# Designing a minibinder for a Shewanella peptidase C39-like domain

The target is a peptidase C39-like domain-containing protein from Shewanella, possibly just one domain of it.

Target sequence: MRIVNVLPQLQLSEEGVFVGNENNLISLRQGDVDGACGPYSLLMALITQNVLSREEVTDLSEQDGRTRLGKFWNNLYAFDTMVRDGTFDHDLSWLSETFKNHPNGKVFAKDLESSNTRGKVTEIAEAIDNGDPVIVGLDWQGGGAHWAVAVGYEAFDEQVTKIMLLDPGFSAPNISYWNAVLSVAKDDGELQEAGRLSCLHWAQGRSASTKCKLSECLQITVN

The starting binder has 65 residues: SRIEYEGNEKVEFLDERKDSVFVRVTVTQDDGEIYSMSGRIALKGEDKNIAGIRQLIDQLAELNK

Folding the sequences together gives this model.
């Protein structure tokens, strides 16, 4: 038996997946620069946790260096490497501190405990069951890194086989909870390949997967 | 518009509200493999929510190709 679970706060509208009010769509699309996927993944996770609204994230007319979001954008521009060279997990943790005392909820960004793929996948599924999105790092075959938000998983007889993603590098899902899928294990619990490139990334609407490694993962909890 | 469910498809309404439904969909394939997913659909209308359930079933089919 295969069971698919998504974050319990997710709802589908005609415009896409949202939390709370139907105008509060979670999906953000980064530009063509892969380095921006980390910051956009963090913002999507914070919308998912109802810390930020989509309106305030996308309203450029009210950006102000005195607000938390304005400081977030100023810090992002100060870290040119985040846009051009990719984002490291400690940079995302540091950026998340901008929101740690937000009026809508105290934000905690926690690195996953496990150092291997099987353990990370287990912790991601547990986080999703607890209502926490996980920002996941992906190291591509041939080089380069990417970030996306884990919002669900598939399990075959309690073995997690897939992670469902909101990936800022691809189009927002129309009427869907996710726009990409990460195949992380076979039904018997064996990884796709032994060692470094154990996962397959499938973007919605694409005919081919991309081999990758599940790297740094950051669980976003709000109290 | 009315949606037709196939004989191998099961829909359970777990929570019904004015503007949304929370459903569990279960699909049994010819080989006996069972696929299940739950989700809240908030398309604001009974006919629209039924169409949303069809889309949830179709998403399950795409995962296992």
């Amino acid at each position: 038996m295969r069971i698919v679970n998504v974050l319990p706060q997710l709802q589908l509208s005609e415009e896409g997946v949202f939390v709370g009010n139907e105008n509060n769509l979670i999906s953000l699309r980064q530009g063509d620069v892969d380095g921006a996927c980390g910051p956009y993944s963090l913002l999507m996770a914070l919308i998912t946790q109802n810390v930020l609204s989509r309106e305030e994230v996308t309203d450029l007319s009210e950006q102000d260096g005195r607000t938390r979001l304005g400081k977030f954008w100023n810090n992002l521009y100060a870290f040119d490497t985040m846009v051009r060279d990719g984002t490291f997990d400690h940079d995302l943790s540091w950026l998340s501190e901008t929101f740690k005392n937000h009026p809508n909820g105290k934000v905690f960004a926690k690195d996953l405990e496990s150092s291997n793929t099987r353990g990370k996948v287990t912790e991601i599924a547990e986080a999703i069951d607890n209502g926490d999105p996980v920002i996941v790092g992906l190291d591509w075959q041939g080089g380069g890194a990417h970030w996306a938000v884990a919002v669900g998983y598939e399990a075959f007889d309690e073995q997690v086989t897939k992670i469902m993603l909101l990936d800022p590098g691809f189009s927002a899902p129309n009427i869907s909870y996710w726009n990409a899928v990460l195949s992380v294990a076979k039904d018997d619990g064996e990884l796709q390949e032994a060692g470094r490139l154990s996962c397959l990334h499938w973007a919605q609407g694409r005919s081919a997967s991309t081999k990758c490694k599940l790297s740094e993962c950051l669980q976003i909890t709000v109290n | 518009s009315r949606i037709e469910y196939e004989g191998n498809e099961k829909v359970e309404f777990l929570d019904e509200r004015k503007d949304s439904v929370f459903v569990r969909v279960t699909v049994t394939q010819d080989d006996g493999e069972i696929y299940s997913m739950s989700g809240r659909i908030a398309l604001k209308g009974e006919d629209k929510n039924i169409a949303g359930i069809r889309q949830l079933i179709d998403q399950l089919a795409e995962l296992n190709k």

The site includes the target's N-terminal strand around R2 and V4, a stretch from Q11 to E14, and a loop carrying Y177 and W178. The binder meets it with its fourth strand and its helix. All structures and binding effects here are predicted by computation, not measured in a laboratory.

## 1. What do E33->M and M37->Q do together?

Binder E33 forms a salt bridge with target R2, while M37 rests against target V4, Y177 and W178. The mutant underperforms the parent sequence in silico. M33 touches target F156 instead, and Q37 loses Y177. Polar glutamine may suit this hydrophobic patch poorly, though the two effects cannot be separated.

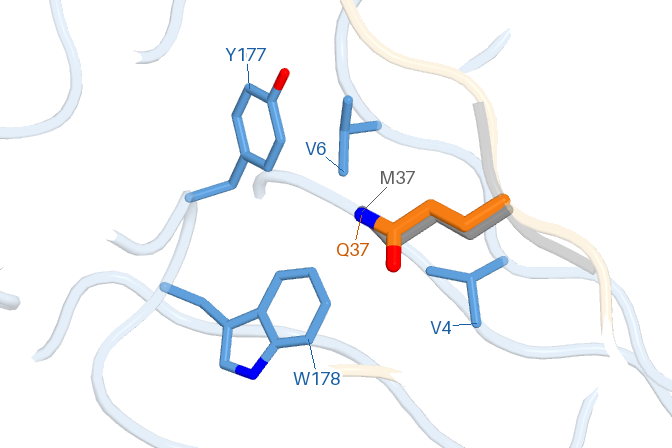
M37->Q beside target V4, V6, Y177 and W178, with the old side chain gray, the new one orange and target residues blue. Here and below, any dashes link polar atoms that lie close in one sampled model; some don't hold up in repeat predictions, and the text doesn't count them.

## 2. How does the binder take A42->P and L43->T?

A42 pairs its backbone with target L12 and touches F18; the loop residue L43 contacts target S13 and E14. The change is computed to be strongly unfavorable, and no reliable binding pose emerges. Proline has no backbone NH and could disrupt the strand pairing.

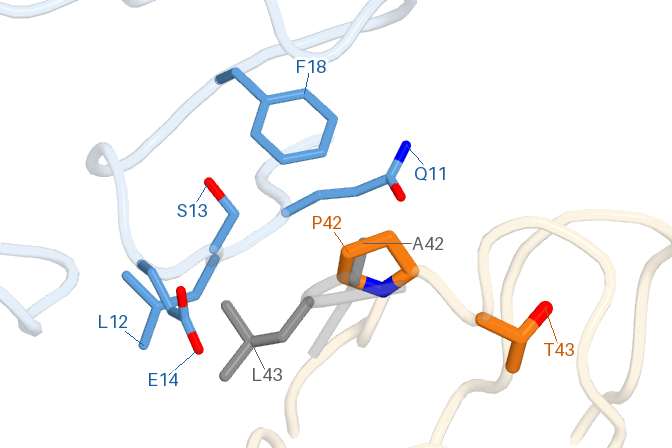
A42->P and L43->T near target L12, S13, E14 and F18.

## 3. What follows from M37->W and I41->D?

M37 sits on target V4, Y177 and W178, and I41 grazes target L12 and Y177. In silico, this mutant underperforms by a wide margin. W37 loses W178, D41 only brushes L12, and the helix contacts rearrange. Tryptophan may be too bulky, or aspartate too polar for its surroundings.

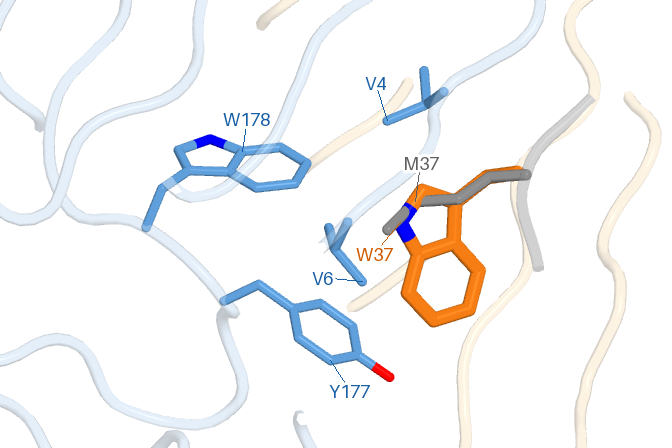
M37->W with target V4, V6, Y177 and W178.

## 4. What about R40->P with L43->F?

R40 lies against target Q11 and makes backbone hydrogen bonds to L12 and Y177, while L43 touches target S13 and E14. The pair is computed to be highly unfavorable. The model cannot place the binder with confidence, plausibly because proline distorts the pairing strand.

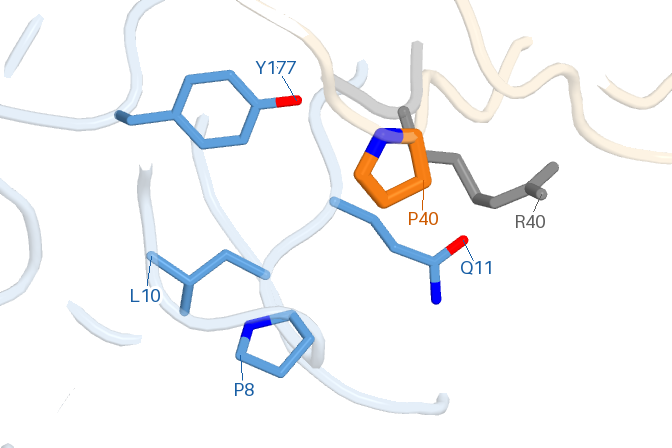
R40->P near target P8, L10, Q11 and Y177.

## 5. Do S36->T and L43->A make a difference?

S36 pairs with the backbone of target R2 and V4, and L43 leans on target S13 and E14. The mutant performs about like the parent sequence in silico and is not kept. T36 preserves the pairing, while A43 has no lasting contact, suggesting that leucine's packing is dispensable.

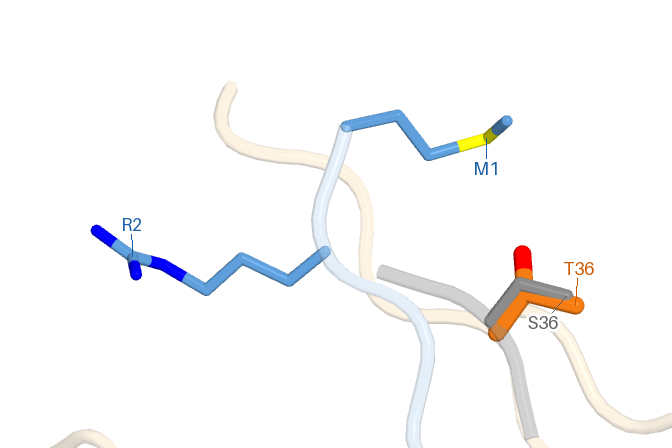
S36->T beside target M1 and R2.

## 6. What happens with I34->T and G39->R?

I34 touches target M1 and pairs with the backbone of R2; G39 just reaches target Y177. These mutations are computed to be very unfavorable, leaving no trustworthy pose. Arginine might not fit where glycine sat, although threonine also gives up hydrophobic surface.

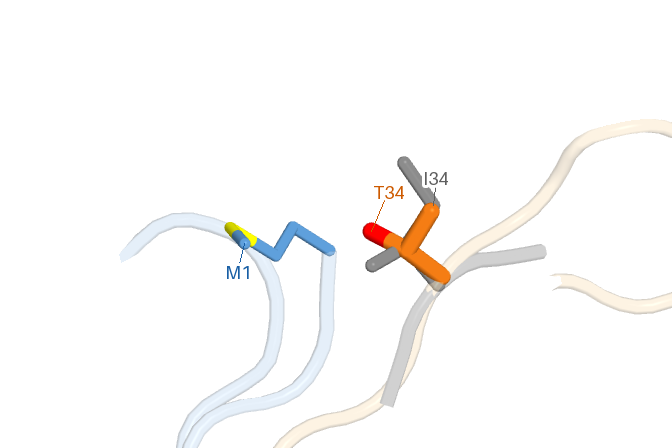
I34->T near target M1, with the mutant overlaid on the earlier pose.

## 7. How do M37->L and N64->D fare?

M37 covers target V4, Y177 and W178, while N64, at the helix end, skims target R2. The mutant outperforms in silico and becomes the parent sequence. L37 keeps all three contacts, and D64 has no stable partner. Elsewhere, binder E33, L56 and E62 gain contacts with target F156, L12 and G205, respectively. Leucine may fill the patch with less flexibility than methionine, but neither mutation is tested alone.

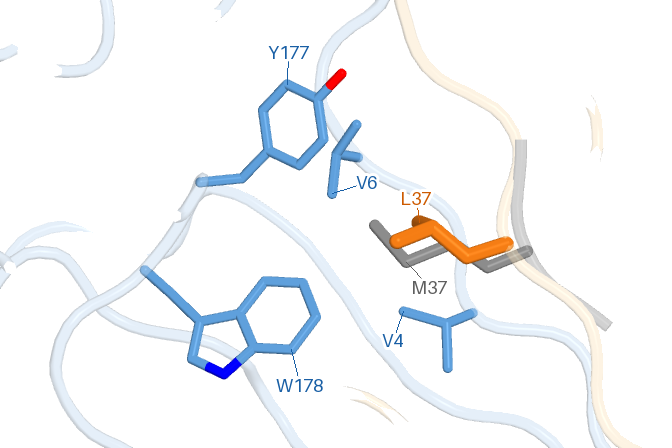
M37->L against target V4, V6, Y177 and W178.

## 8. What is the effect of I34->V and N49->Y?

I34 contacts target M1 and R2, whereas the helix residue N49 has no persistent partner. The combination is computed to be unfavorable. V34 retains its contacts and Y49 adds none, but the binder loses packing on target L12, S13 and E14. The local contacts do not reveal why.

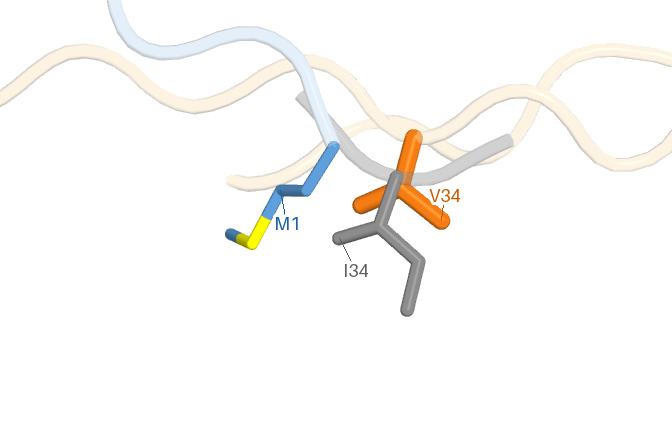
I34->V next to target M1.

## 9. Where do L43->N and L60->W lead?

L43 meets target S13 and E14, and L60 reaches from the helix to target V4. The mutant greatly underperforms in silico. N43 loses its contacts, while W60 spreads over target R2, V4 and E154, hydrogen bonding to the last. Binder D64 also ends up near the like-charged E154. Despite its extra contacts, the large ring may crowd the interface.

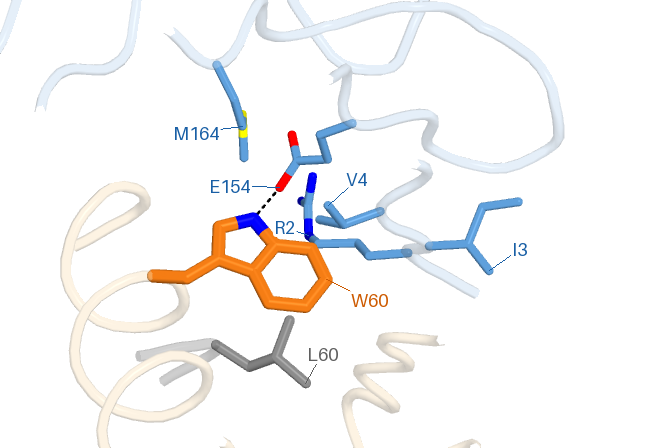
L60->W among target R2, I3, V4, E154 and M164.

## 10. What comes of K48->E and Q59->Y?

K48 forms a salt bridge with target E14, and Q59 touches target S176. Computed to be sharply unfavorable, this mutant yields no dependable pose. Replacing attraction to E14 with repulsion is a likely cause, though tyrosine's bulk could contribute.

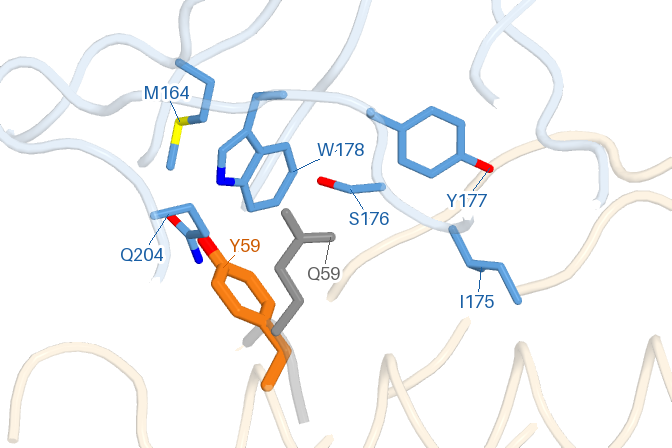
Q59->Y near target I175, S176, Y177, W178 and Q204, with the mutant overlaid on the earlier pose.

## 11. How do E33->K and E62->L play out?

E33 now rests on target F156, and E62 hydrogen bonds to target Q204 and the backbone of G205. The mutant outperforms by a large margin in silico, and both mutations enter the parent sequence.

K33 lies against target R2 despite their shared charge, and L62 makes no regular contact. The pose shifts: binder S38 gains backbone pairing with target V4, while I41 and N49 engage target L12. Binder L43 loses its contacts, and K44 its salt bridge to target E22. The benefit may come from this reseating, which extends the strand pairing.

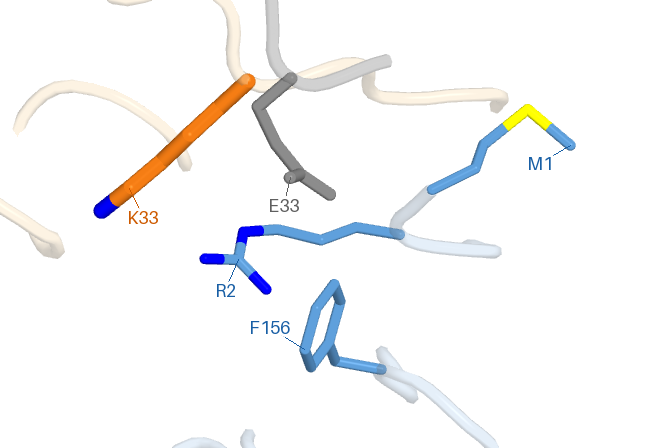
E33->K with target M1, R2 and F156.

## 12. What do K48->G and D64->E change?

K48 bridges to target E14. D64 now forms salt bridges with target R2 and K162, close to the acidic E154. The result is computed to be markedly unfavorable. Neither new residue holds a contact, the pose moves, and binder S38 no longer pairs with target V4. Losing salt bridges at both ends of the helix probably matters, and glycine may also loosen it.

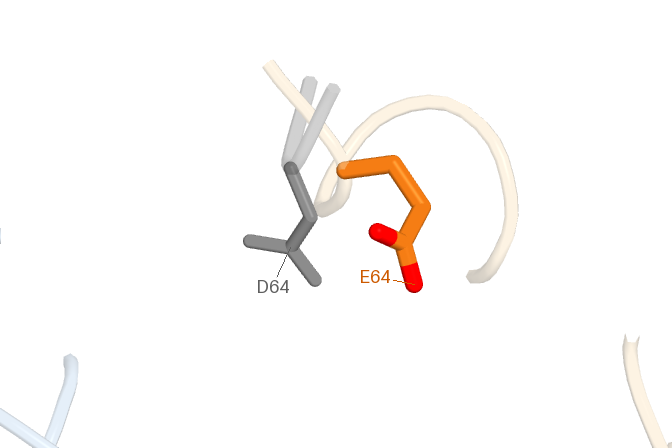
D64->E, with the old binder overlaid on the new pose and no target residue near enough to draw.

## 13. Do Y35->F and I53->M matter?

Y35 lies along target R2, and I53 contacts target L12 and Y177. The pair is computed to be roughly neutral, so the parent sequence stays. F35 still touches R2, suggesting the hydroxyl is unnecessary, while M53 keeps only Y177.

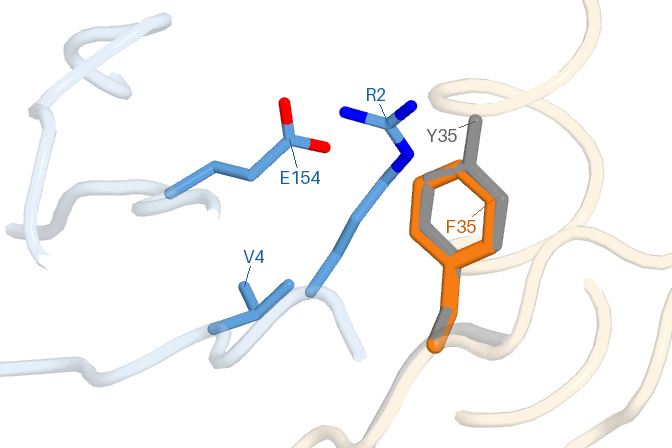
Y35->F beside target R2, V4 and E154.

## 14. What results from S20->T and D64->S?

S20, on the third strand, brushes target Q11; D64 bridges to target R2 and K162. In silico, the mutant underperforms. T20 remains peripheral, S64 has no steady partner, and the shifted pose loses the pairing between binder S38 and target V4. As glutamate also makes no bridges here, both aspartate's charge and its length may count.

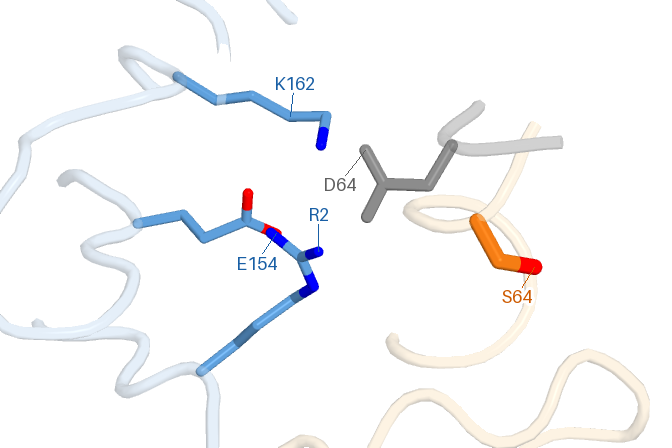
D64->S near target R2, E154 and K162.

## 15. How does S36->I combine with R40->E?

S36 touches target M1 and pairs with R2 and V4, while R40 engages target Q11, L12 and Y177. The mutant underperforms badly in silico. Both positions keep their contacts and I36 adds target I3, yet binder I34 loses target M1, and N49 loses L12 and S13. These changes do not fully explain the drop; added negative charge may suit this acidic target poorly.

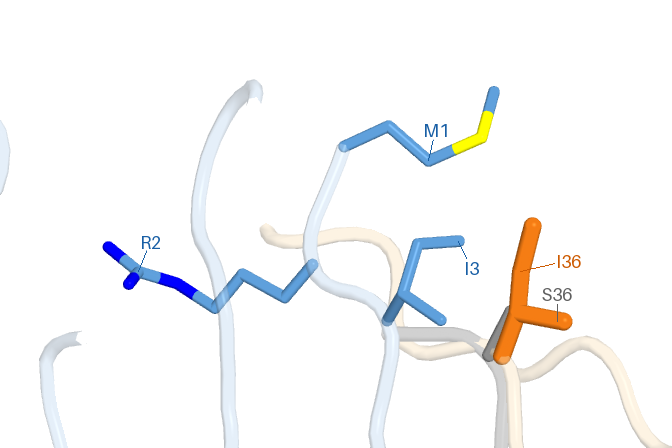
S36->I beside target M1, R2 and I3.

## What does this target want from a binder?

The best design is mutant 11, carrying E33->K, M37->L, E62->L and N64->D. It far outperforms the start in silico, with a confidently predicted interface.

Final sequence: SRIEYEGNEKVEFLDERKDSVFVRVTVTQDDGKIYSLSGRIALKGEDKNIAGIRQLIDQLALLDK

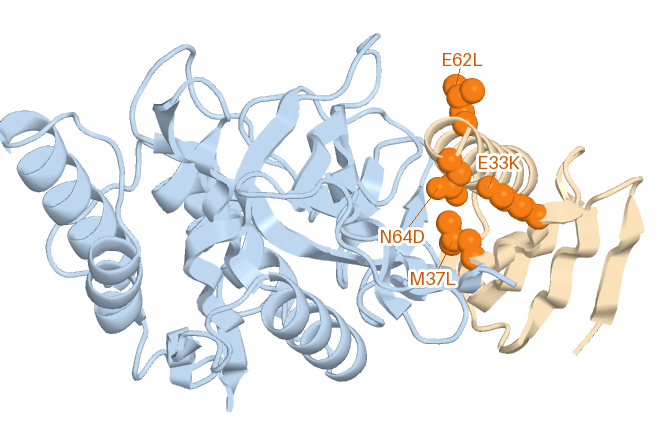
The final complex, with the target pale blue, the binder pale orange and side chains changed from the start as orange spheres.

The predictions favor a binder strand whose positions 34, 36, 38, 40 and 42 pair with the backbone of target R2, V4 and L12. Medium-sized hydrophobic side chains at binder 37, 41, 53, 56, 60 and 63 cover the surface around target V4, L12, Y177, W178 and V181. Binder N49 and Q59 supply hydrogen bonds, while K48 complements target E14 and D64 complements target R2 and K162. K33 and L62 are favored as a pair, and positions 35 and 43 appear tolerant.

The predictions discourage proline in the pairing strand, tryptophan at 37 or 60, arginine at 39, acidic residues at 40, 41 or 48, and replacing D64. Because every mutant carries two mutations, these single-position preferences remain inferences.